# Antibody Fv variants against a TRASH domain-containing protein

The target, a TRASH domain-containing protein from Myxococcia: MLYDPICGRKVSAGSSGVICVEYKKRKYYFCSEGCRASFQREAERIRLHELARVGALLSSGKVRWGMA

The starting Fv, with VH and VL each numbered sequentially: VH: EVQLVQSGAEVKKPGSSVKVSCKASGGTIRYRQISWVRQAPGQGLEWMGVISPYDSDTNYAQKFQGRVTITADESTSTAYMELSSLRSEDTAVYYCARGPRNEIDETYWGQGTLVTVSS VL: NFMLTQPHSVSESPGKTVTISCTRSSGSIGEYGAQWYQQRPGSAPTTVIYENSNRPSGVPDRFSGSIDSSSNSASLTISGLKTEDEADYYCQSDDFTIDIDVFGGGTKLTVL

Structure prediction before any mutation:
């Protein structure tokens, strides 16, 4: 399942109104143009926040090898 | 690392309002939906509504439309649920929960807040 | 809106296997997703399965989740039952197109 990185809502890649943008070789999906526009301003912050979160999960044992 | 810590138990009179807080410690609420769910004594879980803190967009269960207000304050990483025109049937434990996200996601629940409505 | 239907109660002996069903009335439960929560008396719910079949860290591998698309149902299976598994179990699914969540009525698991 895909989630809009700005608002946290679920999105389906094939649904009408879902917007796709590529940033640093990763695709991001949005429920609205407003979220897509906000992502343009926050993309690197969101990427670094997710990298820090994955690192914390790996160190706590909440994420296993090969899941990401 | 993220924990949801809710405000303490409350005793309320019929016709009054209650506002329950839910603070995310060790993280931000900005990019996650926060849901509110209640449970009356001996009953099941009942979804009340959701907020997207980034844009403050909300949706409420039809049963609570007009009586519930869910808000968020990103600066304090806190979500709020206010229920007005309280009745004895609103006596319940109120929970906040942060929704799931992708394969590395987990749902986190607050510890619950007992609201007792009695005359 | 849609409904999720669970049995009111199930029981089984220690060491055995139990399956708790959750049937969604409309929309594909597998595509929308299903979560399972365990709730012991006096405690907040905790997640035992998310996104159909994923276990959070710390949940024993004897807990498993599955989807049957032909019956539009999710199942929670608990093998090697222990007395500490005695709890209420709730399924949950959503309709993300209108931002709603729905919980099943809950199933009381008794371990005899």
């Amino acid at each position: 399942m895909l989630y809009d990185p700005i608002c946290g809502r679920k999105v389906s890649a094939g649904s009408s109104g879902v917007i796709c943008v590529e940033y640093k070789k990763r695709k991001y999906y949005f429920c609205s143009e407003g979220c897509r526009a906000s992502f343009q301003r926050e993309a690197e912050r969101i990427r670094l926040h997710e990298l820090a979160r994955v690192g914390a999960l790996l160190s706590s044992g909440k994420v296993r090898w090969g899941m990401a | 690392e993220v924990q949801l810590v809710q405000s303490g138990a409350e005793v309320k009179k019929p016709g009054s309002s209650v506002k329950v807080s839910c603070k995310a410690s060790g993280g931000t609420i900005r990019y996650r939906q926060i849901s509110w769910v209640r449970q009356a004594p001996g009953q099941g879980l009942e979804w009340m509504g959701v907020i997207s803190p980034y844009d403050s967009d909300t949706n409420y269960a039809q049963k609570f439309q007009g009586r519930v207000t869910i808000t968020a304050d990103e600066s304090t990483s806190t979500a709020y649920m206010e229920l007005s025109s309280l009745r004895s049937e609103d006596t319940a434990v109120y929970y906040c929960a942060r929704g799931p996200r992708n394969e590395i996601d987990e749902t986190y629940w607050g510890q619950g807040t007992l609201v007792t409505v009695s005359s | 809106n849609f409904m999720l239907t669970q049995p009111h109660s199930v029981s089984e002996s220690p060491g055995k296997t139990v399956t708790i069903s959750c049937t969604r009335s409309s929309g594909s439960i597998g595509e929308y997703g299903a979560q399972w929560y365990q709730q012991r008396p006096g405690s907040a719910p905790t997640t035992v399965i998310y996104e159909n079949s994923n276990r959070p860290s710390g949940v024993p591998d004897r807990f498993s989740g599955s989807i049957d698309s032909s019956s539009n149902s999710a199942s929670l299976t608990i093998s090697g039952l222990k007395t500490e598994d005695e709890a209420d179990y709730y399924c949950q699914s959503d309709d993300f197109t209108i931002d709603i969540d729905v919980f099943g009525g809950g199933t009381k698991l008794t371990v005899l």

All structures and binding effects described here are computed, not measured.

## CDR-H1, CDR-H2 and CDR-L2

Judged against the starting design, the VH Y31→L + VL S57→Y variant has a looser predicted hold on the target. It removes an aromatic ring from CDR-H1 and adds one to CDR-L2. Neither design docks reliably, so contacts cannot explain the difference. The start remains the current lead.

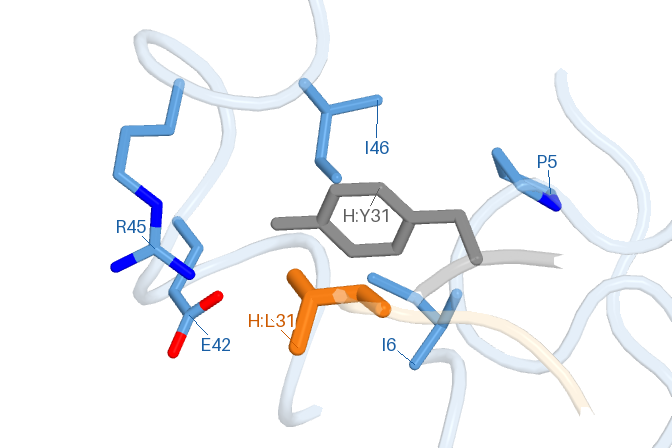
VH Y31→L near target I6, E42 and I46, with the old side chain gray, the new one orange and target residues blue. Throughout, dashed lines are the polar contacts of just the one model drawn; the discussion ignores those that don't recur across predictions.

VH S52→F, compared with the current lead, produces tighter predicted binding. The complex now has a credible pose, with this CDR-H2 phenylalanine against target R9. A ring plausibly offers arginine a broad surface that serine cannot. The replacement is kept.

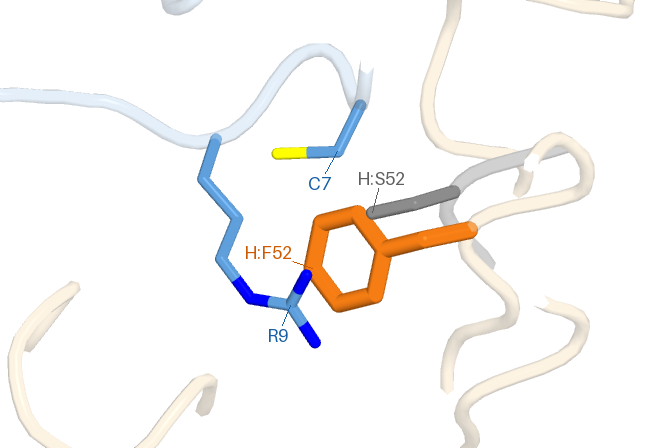
VH S52→F beside target C7 and R9.

The VH Y31→M replacement greatly decreases predicted affinity. Tyrosine lies against target I6, E42 and I46 and hydrogen-bonds to E42, suiting a patch that is partly hydrophobic and partly charged. Methionine has neither ring nor hydroxyl, and the variant cannot be placed reliably.

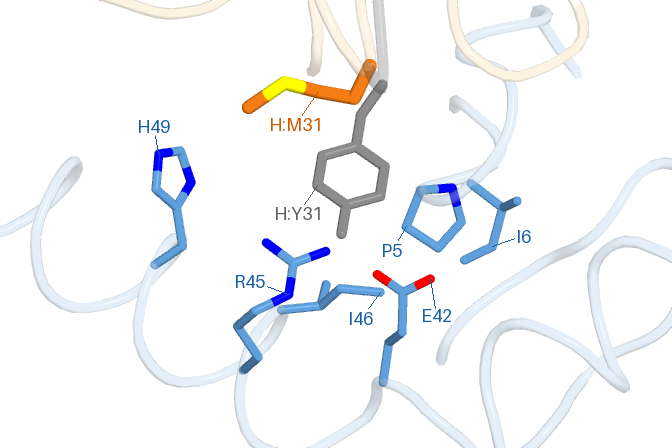
VH Y31→M near target I6, E42 and I46.

## CDR-H3 and the patch around target E42

The binder is altered by VH N102→K, and its modelled grip loosens. This CDR-H3 asparagine only grazes target Y3 and E50. Lysine might seem a good partner for E50, but the resulting pose is too uncertain to show why it fares worse.

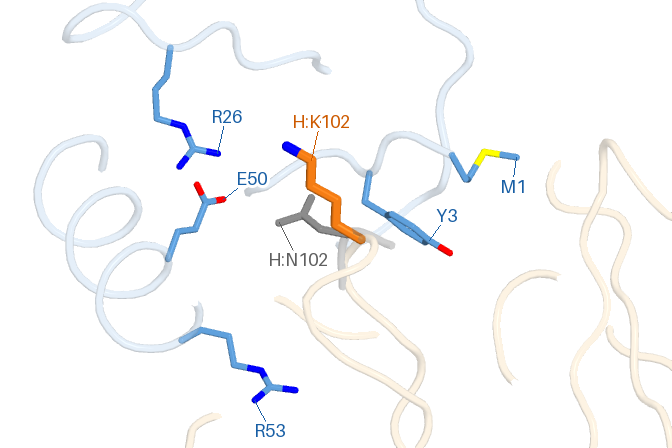
VH N102→K near target Y3, E50 and R53.

Against the current lead, the predicted hold of VH Y54→L + VH I104→L is far looser. VH Y54, in CDR-H2, touches target I6 and hydrogen-bonds to S38 and E42, while VH I104 meets target R53, L57, V63 and M67. No dependable pose remains. Losing the tyrosine's hydrogen bonds is a plausible cause, though neither replacement is tested alone.

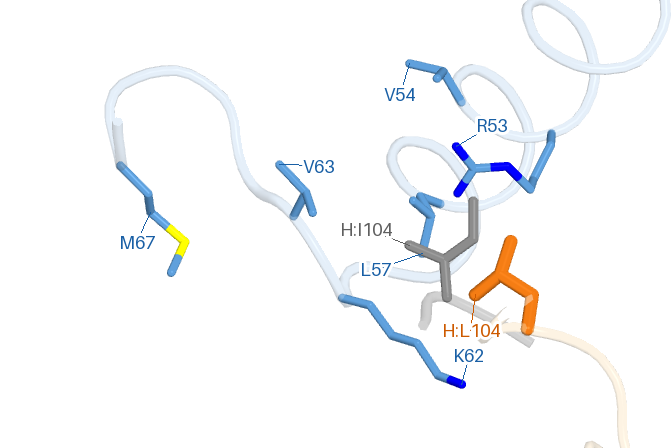
VH I104→L near target R53, L57, V63 and M67.

VH Y31→I produces much looser computed binding than the current lead. Isoleucine could in principle suit target I6 and I46, but it cannot reproduce tyrosine's hydrogen bond to E42, and the docking becomes uncertain. Hydrophobicity alone appears insufficient here.

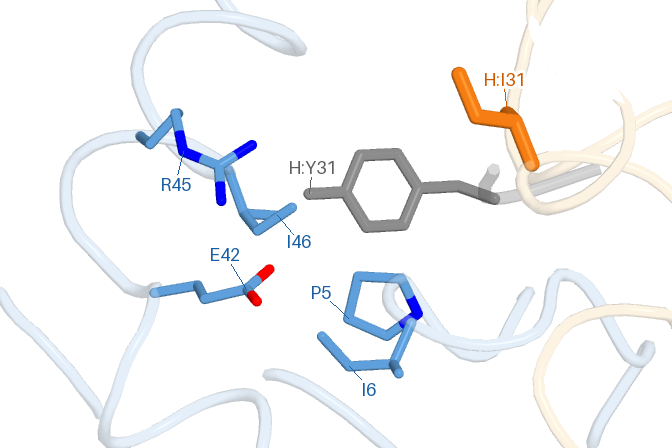
VH Y31→I near target I6, E42 and I46.

Together, VH Y31→M + VH I104→L decrease predicted affinity. Methionine keeps target I6 but gives up E42 and I46. Leucine keeps target L57 and V63, loses M67, and hydrogen-bonds to R53 through its own backbone. Elsewhere, VH Y54 loses its hydrogen bond to target E42, and VH R101 its salt bridge to target E50. The thinner polar network probably contributes, although the drop is smaller than with VH Y31→M alone.

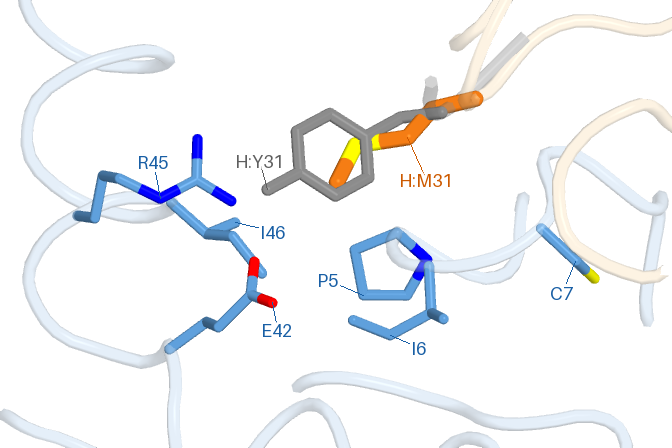
VH Y31→M near target I6, C7, E42 and I46.

## The target helix from E42 to L57

With VH R101→A + VH I104→D, the binder's predicted grip tightens. Arginine's contacts with target P5 and E50 disappear, and alanine only brushes Y3. Aspartate trades isoleucine's hydrophobic contacts for a salt bridge to target R53. VH E103 also settles against target R53 and, less favorably, the like-charged E50. The new bridge or a rearranged loop may outweigh the losses, but the credit cannot be divided. Both replacements carry forward.

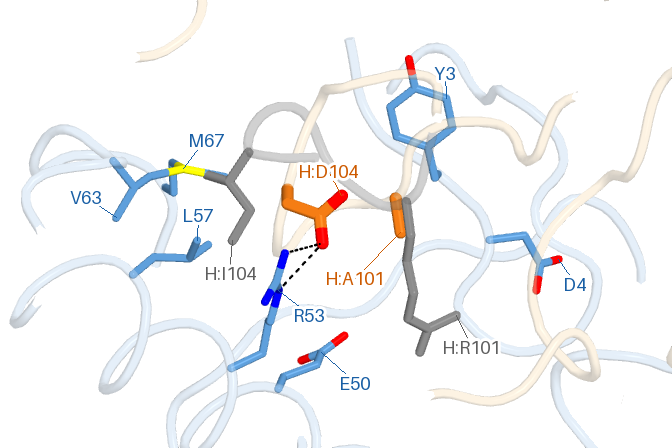
VH R101→A + VH I104→D near target Y3, E50, R53 and L57.

Judged against the current lead, VH R32→Y has a firmer modelled hold. This CDR-H1 arginine hardly reaches target C7, whereas tyrosine rests against H49 and hydrogen-bonds to it, a natural pairing of polar rings. VH F52 gains target C7 and VH E103 no longer crowds target E50, which may also help, although VH N102 loses its hydrogen bond to target Y3. This variant becomes the current lead.

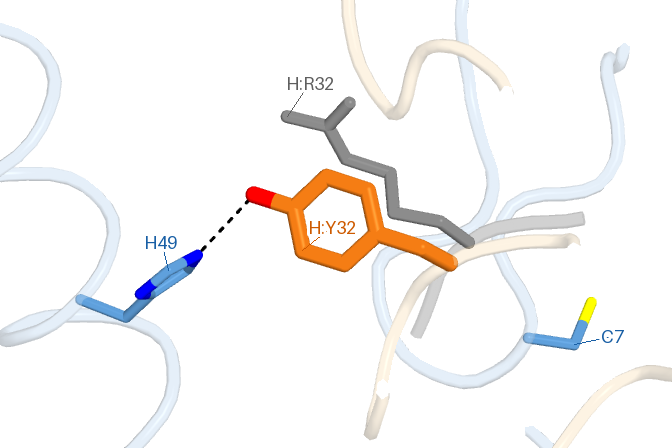
VH R32→Y with target C7 and H49.

VH R30→I + VH Y31→F produces far looser predicted binding. In the current lead, both residues engage target E42, arginine through a salt bridge and tyrosine through a hydrogen bond. The new side chains can make neither, and no reliable pose emerges. Keeping the ring apparently does not compensate for removing both polar groups.

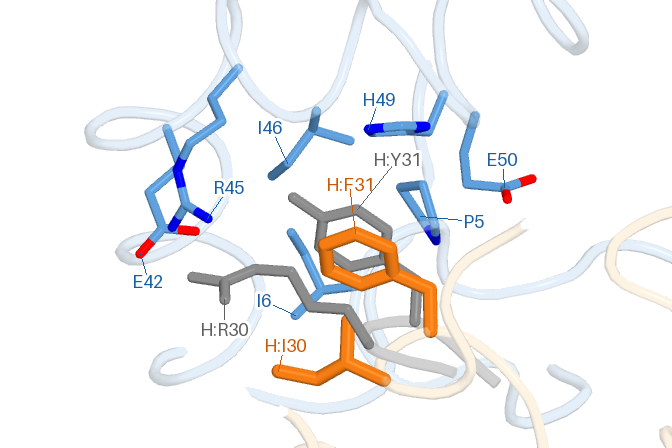
VH R30→I + VH Y31→F near target I6, E42, R45 and I46.

## CDR-L3, CDR-H3 and the target's N-terminal loop

The VH D104→I + VL D99→N pair decreases expected affinity. VH D104 only skims target R53 in the current lead, and the restored isoleucine reaches L57. In CDR-L3, neutral asparagine forfeits aspartate's salt bridge to target R9, which pairs with VH D55 instead. VH Q33 also loses its hydrogen bond to the backbone of target G8. The regained hydrophobic contact seems not to cover these losses.

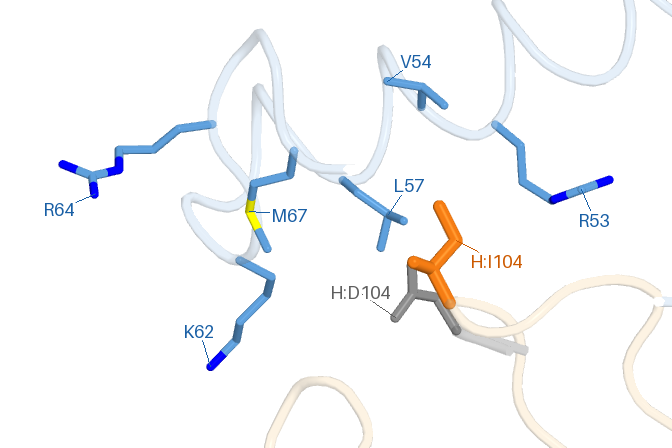
VH D104→I near target R53, V54 and L57.

When the binder is altered by VL D99→N alone, its predicted grip loosens sharply. Asparagine again makes only marginal contact with target R9, VH D55 takes up the salt bridge, and VH F52 loses target C7. Since aspartate and asparagine are similar in size, charge at this position probably matters. The milder loss in the preceding pair also cautions against assuming that VH position 104 needs aspartate.

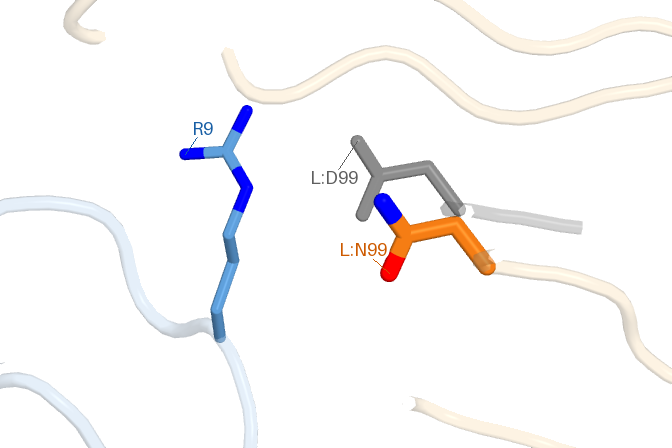
VL D99→N beside target R9.

Relative to the current lead, the computed hold of VH R30→D + VH N102→L is much looser. Aspartate abandons arginine's salt bridge to target E42, which it would tend to repel, and scarcely meets I6. Leucine finds target P5 and Y28, but the hydrogen bonds from VH Y32 to target H49 and from VH Q33 to target G8 vanish. Both variants lacking VH R30 fare poorly, suggesting that it matters, though each carries a second replacement.

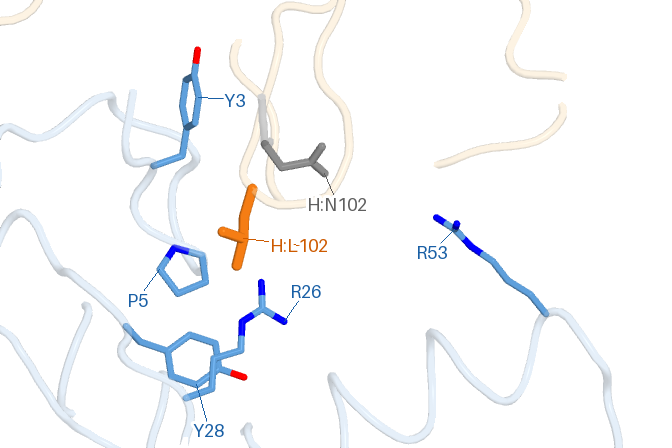
VH N102→L near target Y3, P5 and Y28.

VL F96→W produces looser predicted binding than the current lead. Either ring at this CDR-L3 position lies against target M1 and K10, so the extra bulk gains no new partner, while VH F52 loses target C7. Tryptophan may shift the fit, but the local contacts offer little explanation.

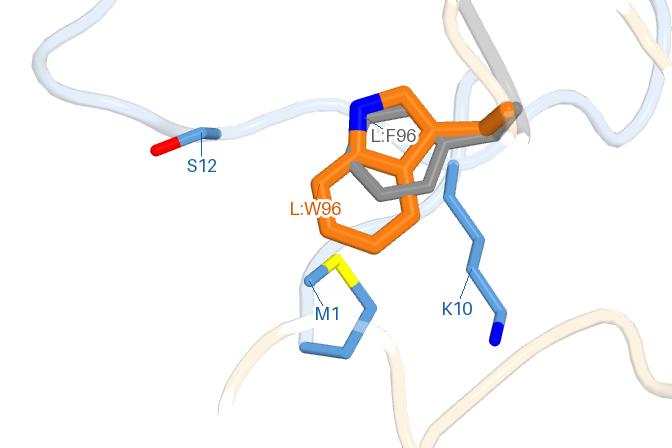
VL F96→W near target M1, K10 and S12.

The VH E103→F + VL N54→D pair increases predicted affinity. Glutamate makes only glancing contact with target M1 and Y3, whereas phenylalanine nestles against R26, E50 and V54. A neutral ring can cover valine and the carbon stems of charged side chains without repelling E50. VH N102 regains its hydrogen bond to the backbone of target Y3, while VL F96 loses target M1. VL position 54, in CDR-L2, has no stable target contact before or after, so phenylalanine is the likelier contributor, though it is not tested alone. Both replacements are kept.

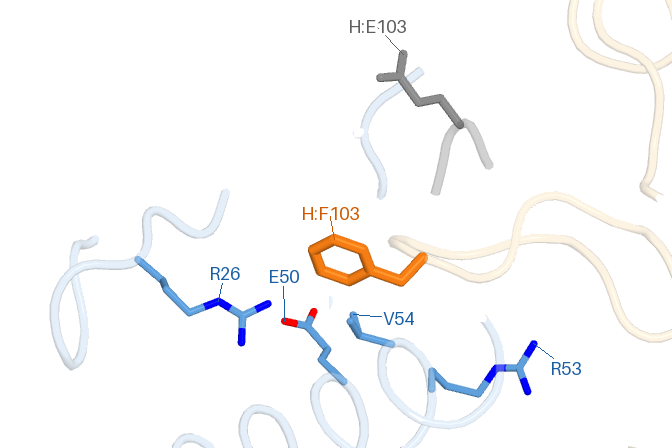
VH E103→F near target R26, E50, R53 and V54, with the old binder overlaid on the new pose.

## The interface as a whole

The best design carries VH R32→Y + VH S52→F + VH R101→A + VH E103→F + VH I104→D + VL N54→D, and its predicted binding is far better than the start's.

Its sequence: VH: EVQLVQSGAEVKKPGSSVKVSCKASGGTIRYYQISWVRQAPGQGLEWMGVIFPYDSDTNYAQKFQGRVTITADESTSTAYMELSSLRSEDTAVYYCARGPANFDDETYWGQGTLVTVSS VL: NFMLTQPHSVSESPGKTVTISCTRSSGSIGEYGAQWYQQRPGSAPTTVIYENSDRPSGVPDRFSGSIDSSSNSASLTISGLKTEDEADYYCQSDDFTIDIDVFGGGTKLTVL

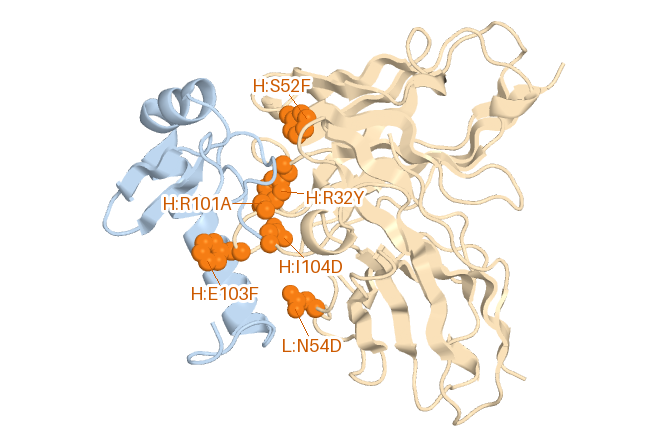
The final complex, with the target pale blue, the binder pale orange and side chains that differ from the start as orange spheres.

Along the target's helix, the predictions favor aromatic rings combined with polar partners. Tyrosines at VH 31 and 54 and arginine at VH 30 surround target E42, tyrosine at VH 32 meets target H49, and phenylalanine at VH 103 covers target R26, E50 and V54. Alanine at VH 101 and aspartate at VH 104, the latter facing target R53, are supported only as a pair.

At the N-terminal loop, the predictions favor aspartate at VL 99 and phenylalanine at VH 52 for target R9, and phenylalanine over tryptophan at VL 96 beside target K10. Across the interface, they disfavor neutralizing VL D99, placing lysine at VH 102, exchanging VH Y31 for an aliphatic side chain, or stripping target E42 of its polar partners.